Side-chain swaps in a minibinder against chorismate mutase

Target, chorismate mutase from Actinomycetes: MTSPDPTPPELARLRASIDNIDAALIHLLAERFKCTQRVGELKAREGLPPADPAREESQIARLRALADDAGLDPTFAEKFLTFVIAEVIHHHEAIAQR

Starting binder: DKESDEKFVDKQIEQAKEFGEEYGIKPDILEKLLEKYRKYYLKAESIKNGFKVFTLGLLALMTLAAGGDPEKAFELIEKMKKIVENQ

Co-folded model of the target and the binder:
Amino acid sequence: MTSPDPTPPELARLRASIDNIDAALIHLLAERFKCTQRVGELKAREGLPPADPAREESQIARLRALADDAGLDPTFAEKFLTFVIAEVIHHHEAIAQR
Amino acid sequence: DKESDEKFVDKQIEQAKEFGEEYGIKPDILEKLLEKYRKYYLKAESIKNGFKVFTLGLLALMTLAAGGDPEKAFELIEKMKKIVENQ
């Protein structure tokens, strides 16, 4: 570092780790989005509906189990995924209108 | 279309407010975050940029829910501005 930093060194290291984790999260979501975009294009070609509630229920159940195994609150994980799924469905609706 | 996006984002915002109440996010902080999110989401001109804005908004919301620094959450919101300015 080239200048004084009033932040304690341990806090600075933890914040840097959080920033790196955030970058990884964004990249993983971007890859997930690329995949769901291809799904939306397939759905549009095949005349399939943008939403699939049975699949959504299965995705949520799977994510809750993963969260529990990882030590993350499953209810928090479910709420996170619900926001993501709603955005993907909205995106699929936009693709279907093309 | 614009009307569809407005209805969708308003629904997202209502859901985010319910989430914020559940996870103890201070309402004044959340309201400021969601006002900026709505503005940038509706300014996104492509599906790809809408997703980028959404992703940043979701991370900001989760940061607040985890008890994280509001300053970090608003840094994520400022990235939305850059996205819409560069399109």

All structures and outcomes here are computed rather than measured, with each effect judged by comparing predicted interfaces.

1. Problem: What follows from S4→D in binder helix 1 and I47→P in helix 3? Solution: Predicted affinity is about the same, so the starting binder remains the working design. Position 4 only grazes the target either way. I47 rests against target F33 and H91, whereas proline just brushes them, which suggests that this isoleucine contributes little.

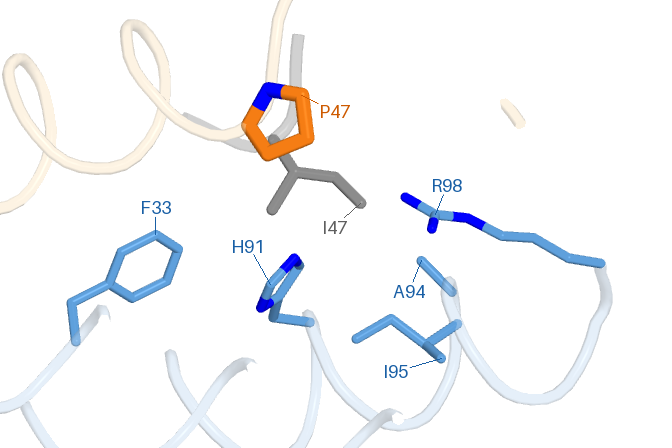
I47→P near target F33 and H91, with the old side chain gray, the new one orange and target residues blue. Here and below, any dashes link polar atoms that lie close in one sampled model; only those that persist from model to model count as bonds in the text.

2. Problem: How does a candidate with F19→I in helix 1 and L58→N in helix 3 fare? Solution: Its predicted affinity is much lower, and it is dropped. Originally, F19 lies against target F76, K79 and F83, and L58 against F80 and F83. The candidate cannot be placed reliably, so its contacts are unknown. Losing a ring and putting a polar amide among phenylalanines could both be costly.

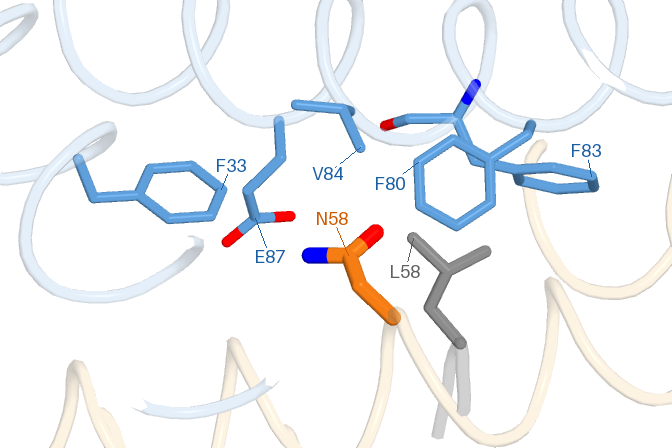
L58→N with target F80, F83 and V84.

3. Problem: What do K48→E and L58→V, both in helix 3, do? Solution: They give lower predicted affinity, and neither is kept. Position 48 has no stable target contact before or after. Valine at 58 still meets target F80 but no longer reaches F83, the likelier cause of the decline. A new contact between binder F51 and target E87 does not make up for it.

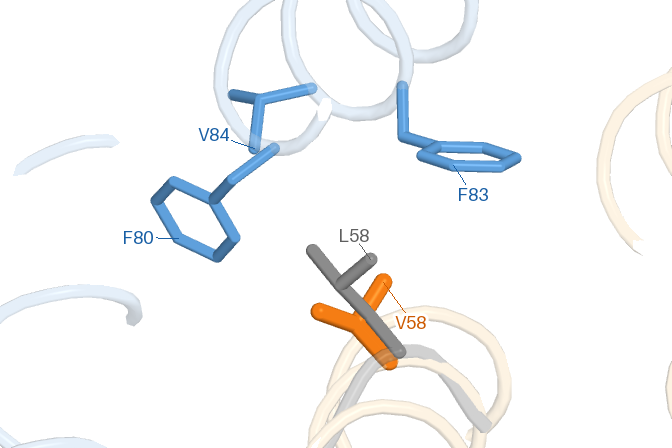
L58→V beside target F80, F83 and V84.

4. Problem: Suppose Q15→E in helix 1 accompanies F51→Y in helix 3. What happens? Solution: Predicted affinity is higher, and both swaps enter the working design. E15 settles against target F83, which glutamine only skimmed. Y51 keeps target F33 and trades L29 for E87 and H91, hydrogen bonding to the histidine. Binder Y23 also gains a hydrogen bond to target D73. The added hydroxyl plausibly suits its polar neighbours, but the credit cannot be divided between the swaps.

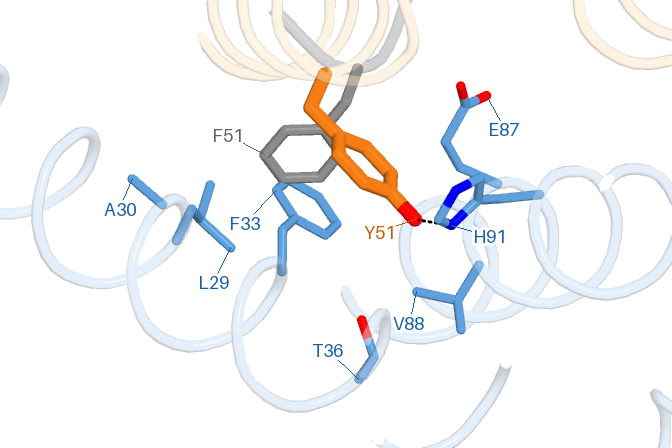
F51→Y among target L29, F33, E87 and H91.

5. Problem: What is the effect of F8→H in helix 1 with I47→S? Solution: Predicted affinity hardly moves, and the working design stands. F8 contacts target A86, E87 and H90. Histidine keeps H90 and hydrogen bonds to E87, as binder Q12 now does, perhaps offsetting lost packing. Serine at 47 gives up target H91, again suggesting that the isoleucine is dispensable.

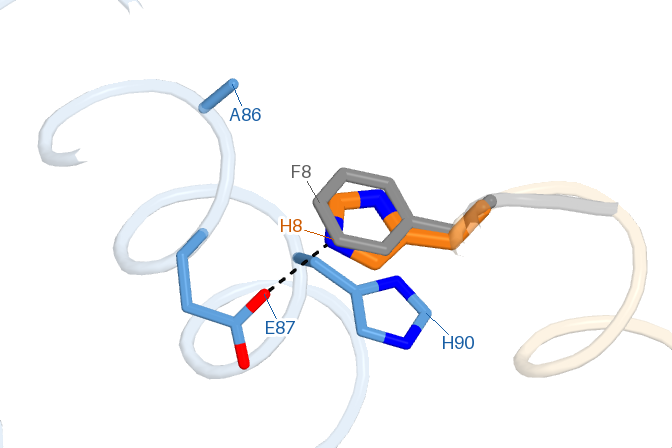
F8→H beside target A86, E87 and H90.

6. Problem: How do Y23→D in helix 1 and D69→N in a loop affect the binder? Solution: Predicted affinity is far lower, so both are discarded. Y23 hydrogen bonds to target D73 and the backbone of F76 while leaning on F76; aspartate scarcely reaches that residue. Binder T55, M62 and A65 each lose a contact too. Position 69 has no lasting contact in either form, so replacing the ring with a short acid near target D73 is the probable cause.

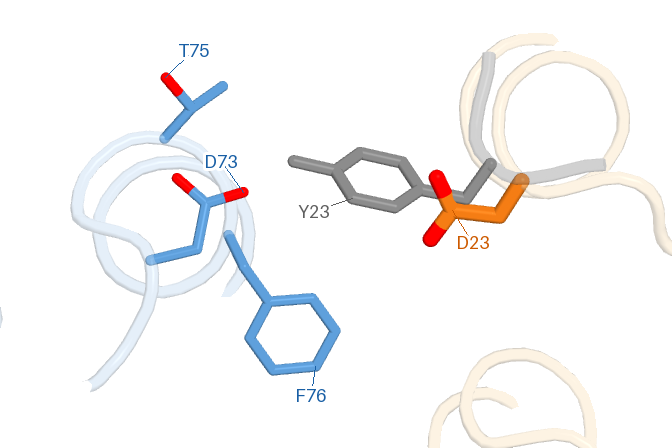
Y23→D near target D73, T75 and F76.

7. Problem: What comes of pairing I47→Y with T55→S in helix 3? Solution: The pair has higher predicted affinity and is carried forward. Y47 retains target H91 and extends to A94, while the smaller S55 keeps target L29 but releases I26. Binder Y51 loses its contacts with target H91, and binder F54 loses target F33. Tyrosine's longer reach may outweigh these losses, though neither swap is tested alone.

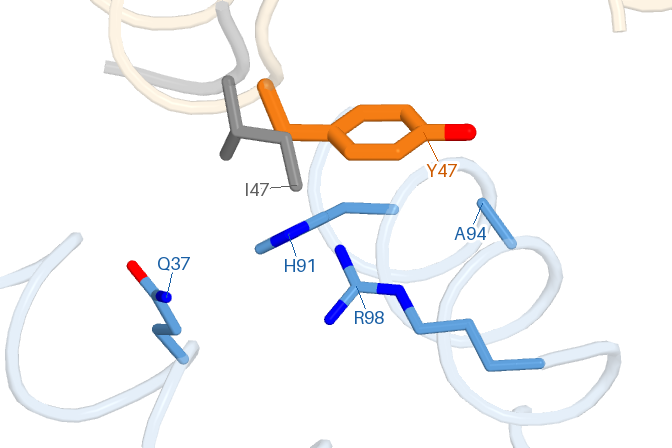
I47→Y with target Q37, H91, A94 and R98.

8. Problem: Where do F19→N in helix 1 and L59→K in helix 3 lead? Solution: They lead to much lower predicted affinity and are set aside. N19 hydrogen bonds to target K79 but gives up the ring's packing against F76, K79 and F83. K59 forms a salt bridge with target D22 and loses I26. Binder Y23 also loses both hydrogen bonds. The new polar links seem a poor exchange for buried nonpolar surface.

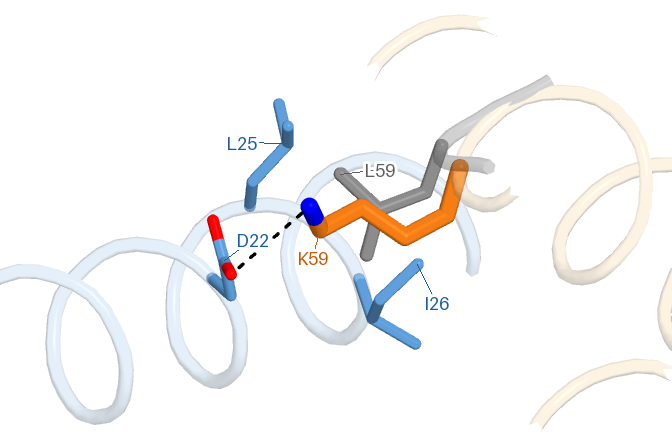
L59→K beside target D22, L25 and I26.

9. Problem: What if helix 1 takes D5→G and A16→E? Solution: Predicted affinity is far lower, and the working design stays. Glycine loses the hydrogen bond from D5 to target H90 and may loosen the helix. E16 contacts target F83 as alanine did, but binder E15 no longer does. Pressing a larger, charged group against that ring probably carries a cost in shedding water.

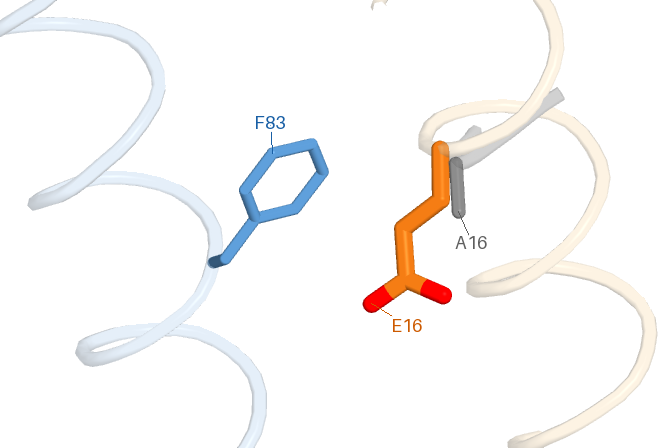
A16→E next to target F83.

10. Problem: How does the combination of F19→E and Y51→I compare? Solution: It comes out lower in predicted affinity and is not adopted. E19 keeps target K79 and F83 and adds a salt bridge to K79, but loses F76. I51 holds target F33 without E87, and binder Y23 loses its hydrogen bonds. Charge pairing may partly replace the ring at 19, although either swap could account for the drop.

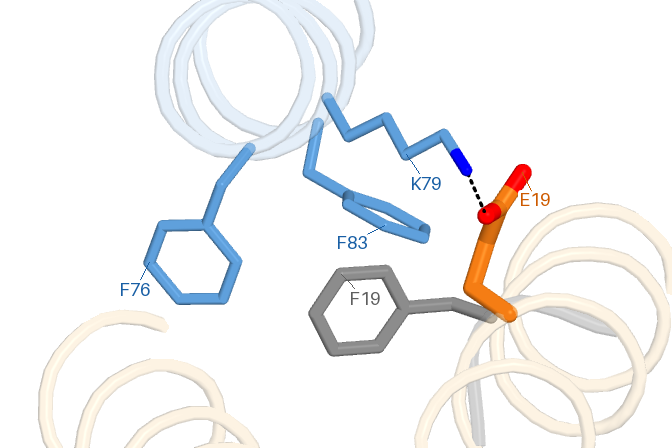
F19→E among target F76, K79 and F83.

11. Problem: What results from F8→A in helix 1 plus L61→V in helix 3? Solution: Lower predicted affinity results, so both are left behind. Alanine retains only target H90, losing A86 and E87, and valine falls short of target F83. Binder Q12 gains a hydrogen bond to target E87, apparently too little to repay the surface left uncovered by two shorter side chains.

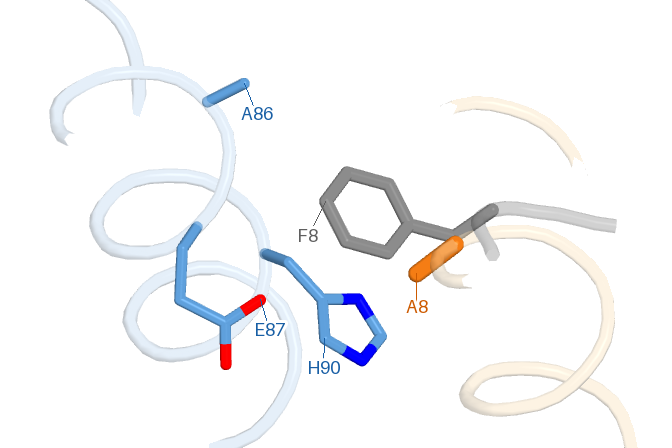
F8→A near target A86, E87 and H90.

12. Problem: What happens with Y51→F and S55→V, a turn apart in helix 3? Solution: This candidate has much lower predicted affinity and is rejected. F51 lies against target L29, A30 and F33, losing E87. S55 sits snugly on target L29, whereas valine only brushes I26 and L29. Binder Y47 and L59 each lose a contact. Valine may fit poorly here, but the similarly shaped threonine packed at this position earlier, so size alone is an incomplete explanation.

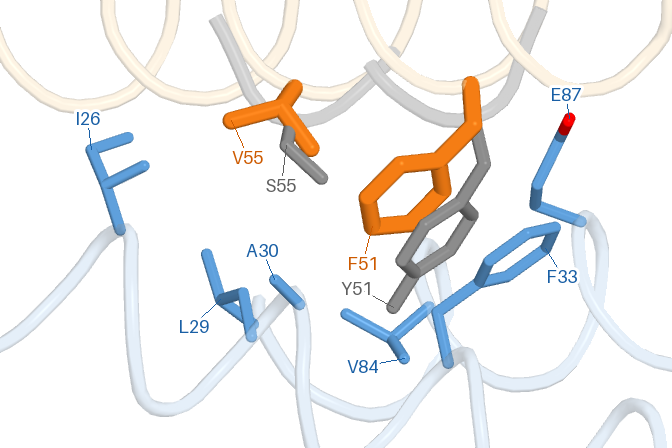
Y51→F and S55→V with target I26, L29, A30, F33 and E87.

13. Problem: And if Y51→F comes with E15→L in helix 1? Solution: Predicted affinity is essentially unchanged, and the working design is retained. L15 makes only glancing contact with target F83, while F51 keeps target F33 and E87 and adds H91. The hydroxyl at 51 thus looks optional here, which points to V55, alone or combined with F51, as the trouble in candidate 12.

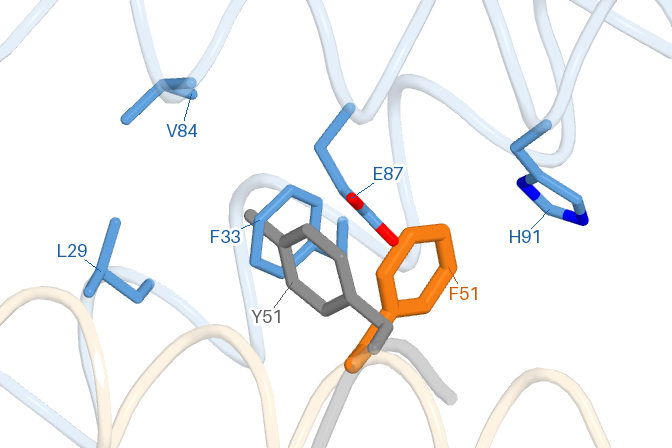
Y51→F among target F33, E87 and H91.

14. Problem: How does helix 3 respond to Y47→L and L59→R? Solution: Predicted affinity ends up far lower, and neither swap survives. L47 keeps target H91 and exchanges A94 for I95. R59 preserves contact with target D22 and I26 and adds a salt bridge to D22. These contacts do not explain so large a fall, though candidate 8 also fares badly with a positive charge at 59.

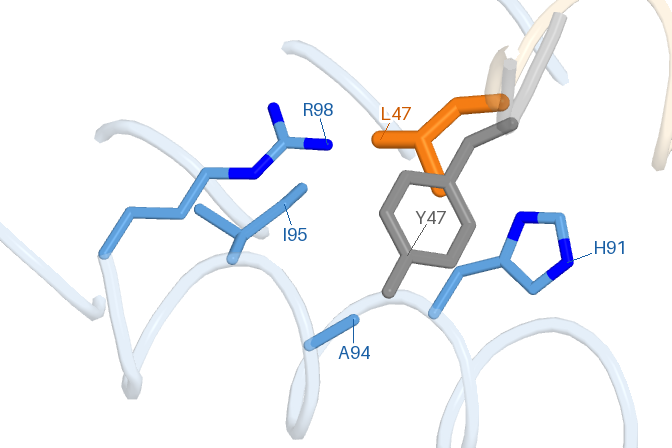
Y47→L beside target H91, A94, I95 and R98.

15. Problem: What do D5→K and Q12→M in helix 1 bring? Solution: They leave predicted affinity about level and are not taken up. K5 loses the hydrogen bond to target H90, while M12 makes firmer contact with target A86 than glutamine did. Unless these effects cancel, that bond matters little, making A16→E the likelier source of the loss in candidate 9.

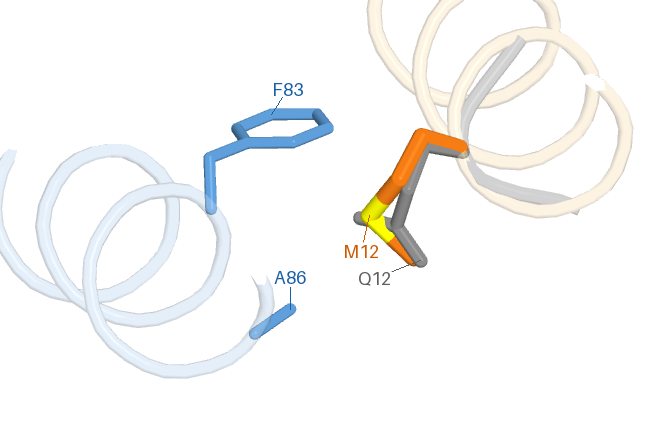
Q12→M near target F83 and A86.

16. Problem: What is the outcome of P70→V and A73→V in binder helix 4? Solution: Predicted affinity is higher, and both join the working design. Neither position has a stable target contact before or after. Elsewhere, binder Y23, F54 and L56 gain packing against target K79, F33 and I26, respectively, although Y23 loses its hydrogen bonds. The effect appears indirect, perhaps through altered packing within the binder.

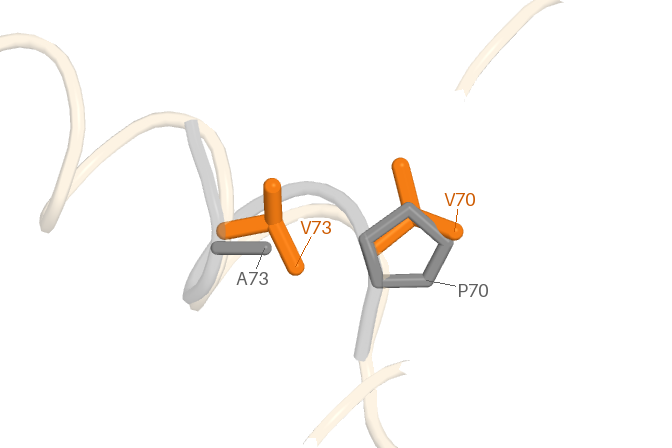
P70→V and A73→V, with no target residue close enough to be drawn.

17. Problem: How does a candidate bearing Y23→T in helix 1 and L59→Y in helix 3 perform? Solution: Its predicted affinity is much lower, so the working design holds. Threonine loses the ring's contacts with target F76 and K79. Y59 hydrogen bonds to target D22 but shifts from I26 to L25. Binder F19 loses target F83, and binder D69 its salt bridge with target R15. Either swap could be responsible.

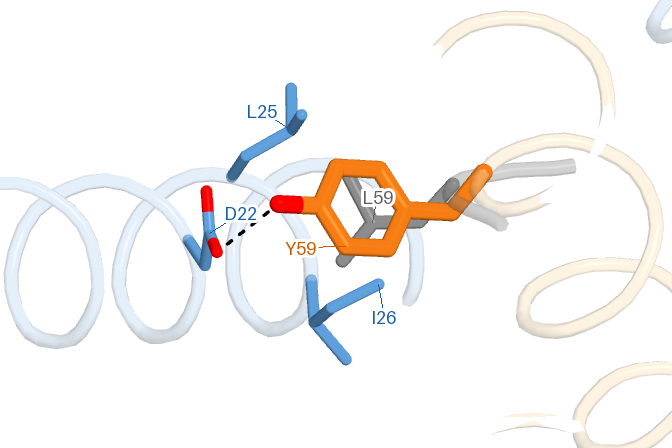
L59→Y beside target D22, L25 and I26.

The best design overall is candidate 16, with much higher predicted affinity than the start. It carries Q15→E, I47→Y, F51→Y, T55→S, P70→V and A73→V.

Final binder: DKESDEKFVDKQIEEAKEFGEEYGIKPDILEKLLEKYRKYYLKAESYKNGYKVFSLGLLALMTLAAGGDVEKVFELIEKMKKIVENQ

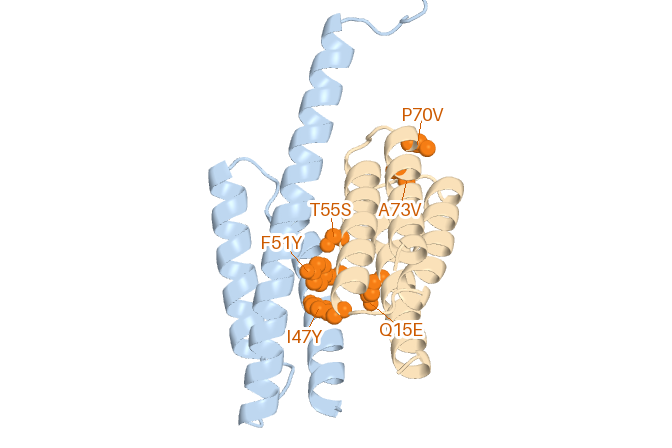
The final complex, with the target pale blue, the binder pale orange and side chains that differ from the start as orange spheres.

The predictions favor a binder that covers target F76, F80 and F83 with large aromatic or aliphatic side chains, here F19, Y23, F54, L58, L61 and M62, with a small alanine at 16. Around target F33 and H91 they favor tyrosine at binder 47 and an aromatic ring at 51. Along target I26 and L29 they favor a small serine at 55 and leucine at 59, and near target H90 a ring at 8, either phenylalanine or histidine. Valines at binder 70 and 73 appear to help indirectly.

Polar contacts border this core in the model: binder E22 pairs with target K79, Y41 with target E87, D69 with target R15, and K72 with target D19 and D22, though their individual value is untested. Since the swaps come in pairs, most single-position preferences are inferences. The predictions argue against shortening the core side chains, placing a charge at 16 or 59, and giving up nonpolar packing for an extra hydrogen bond or salt bridge.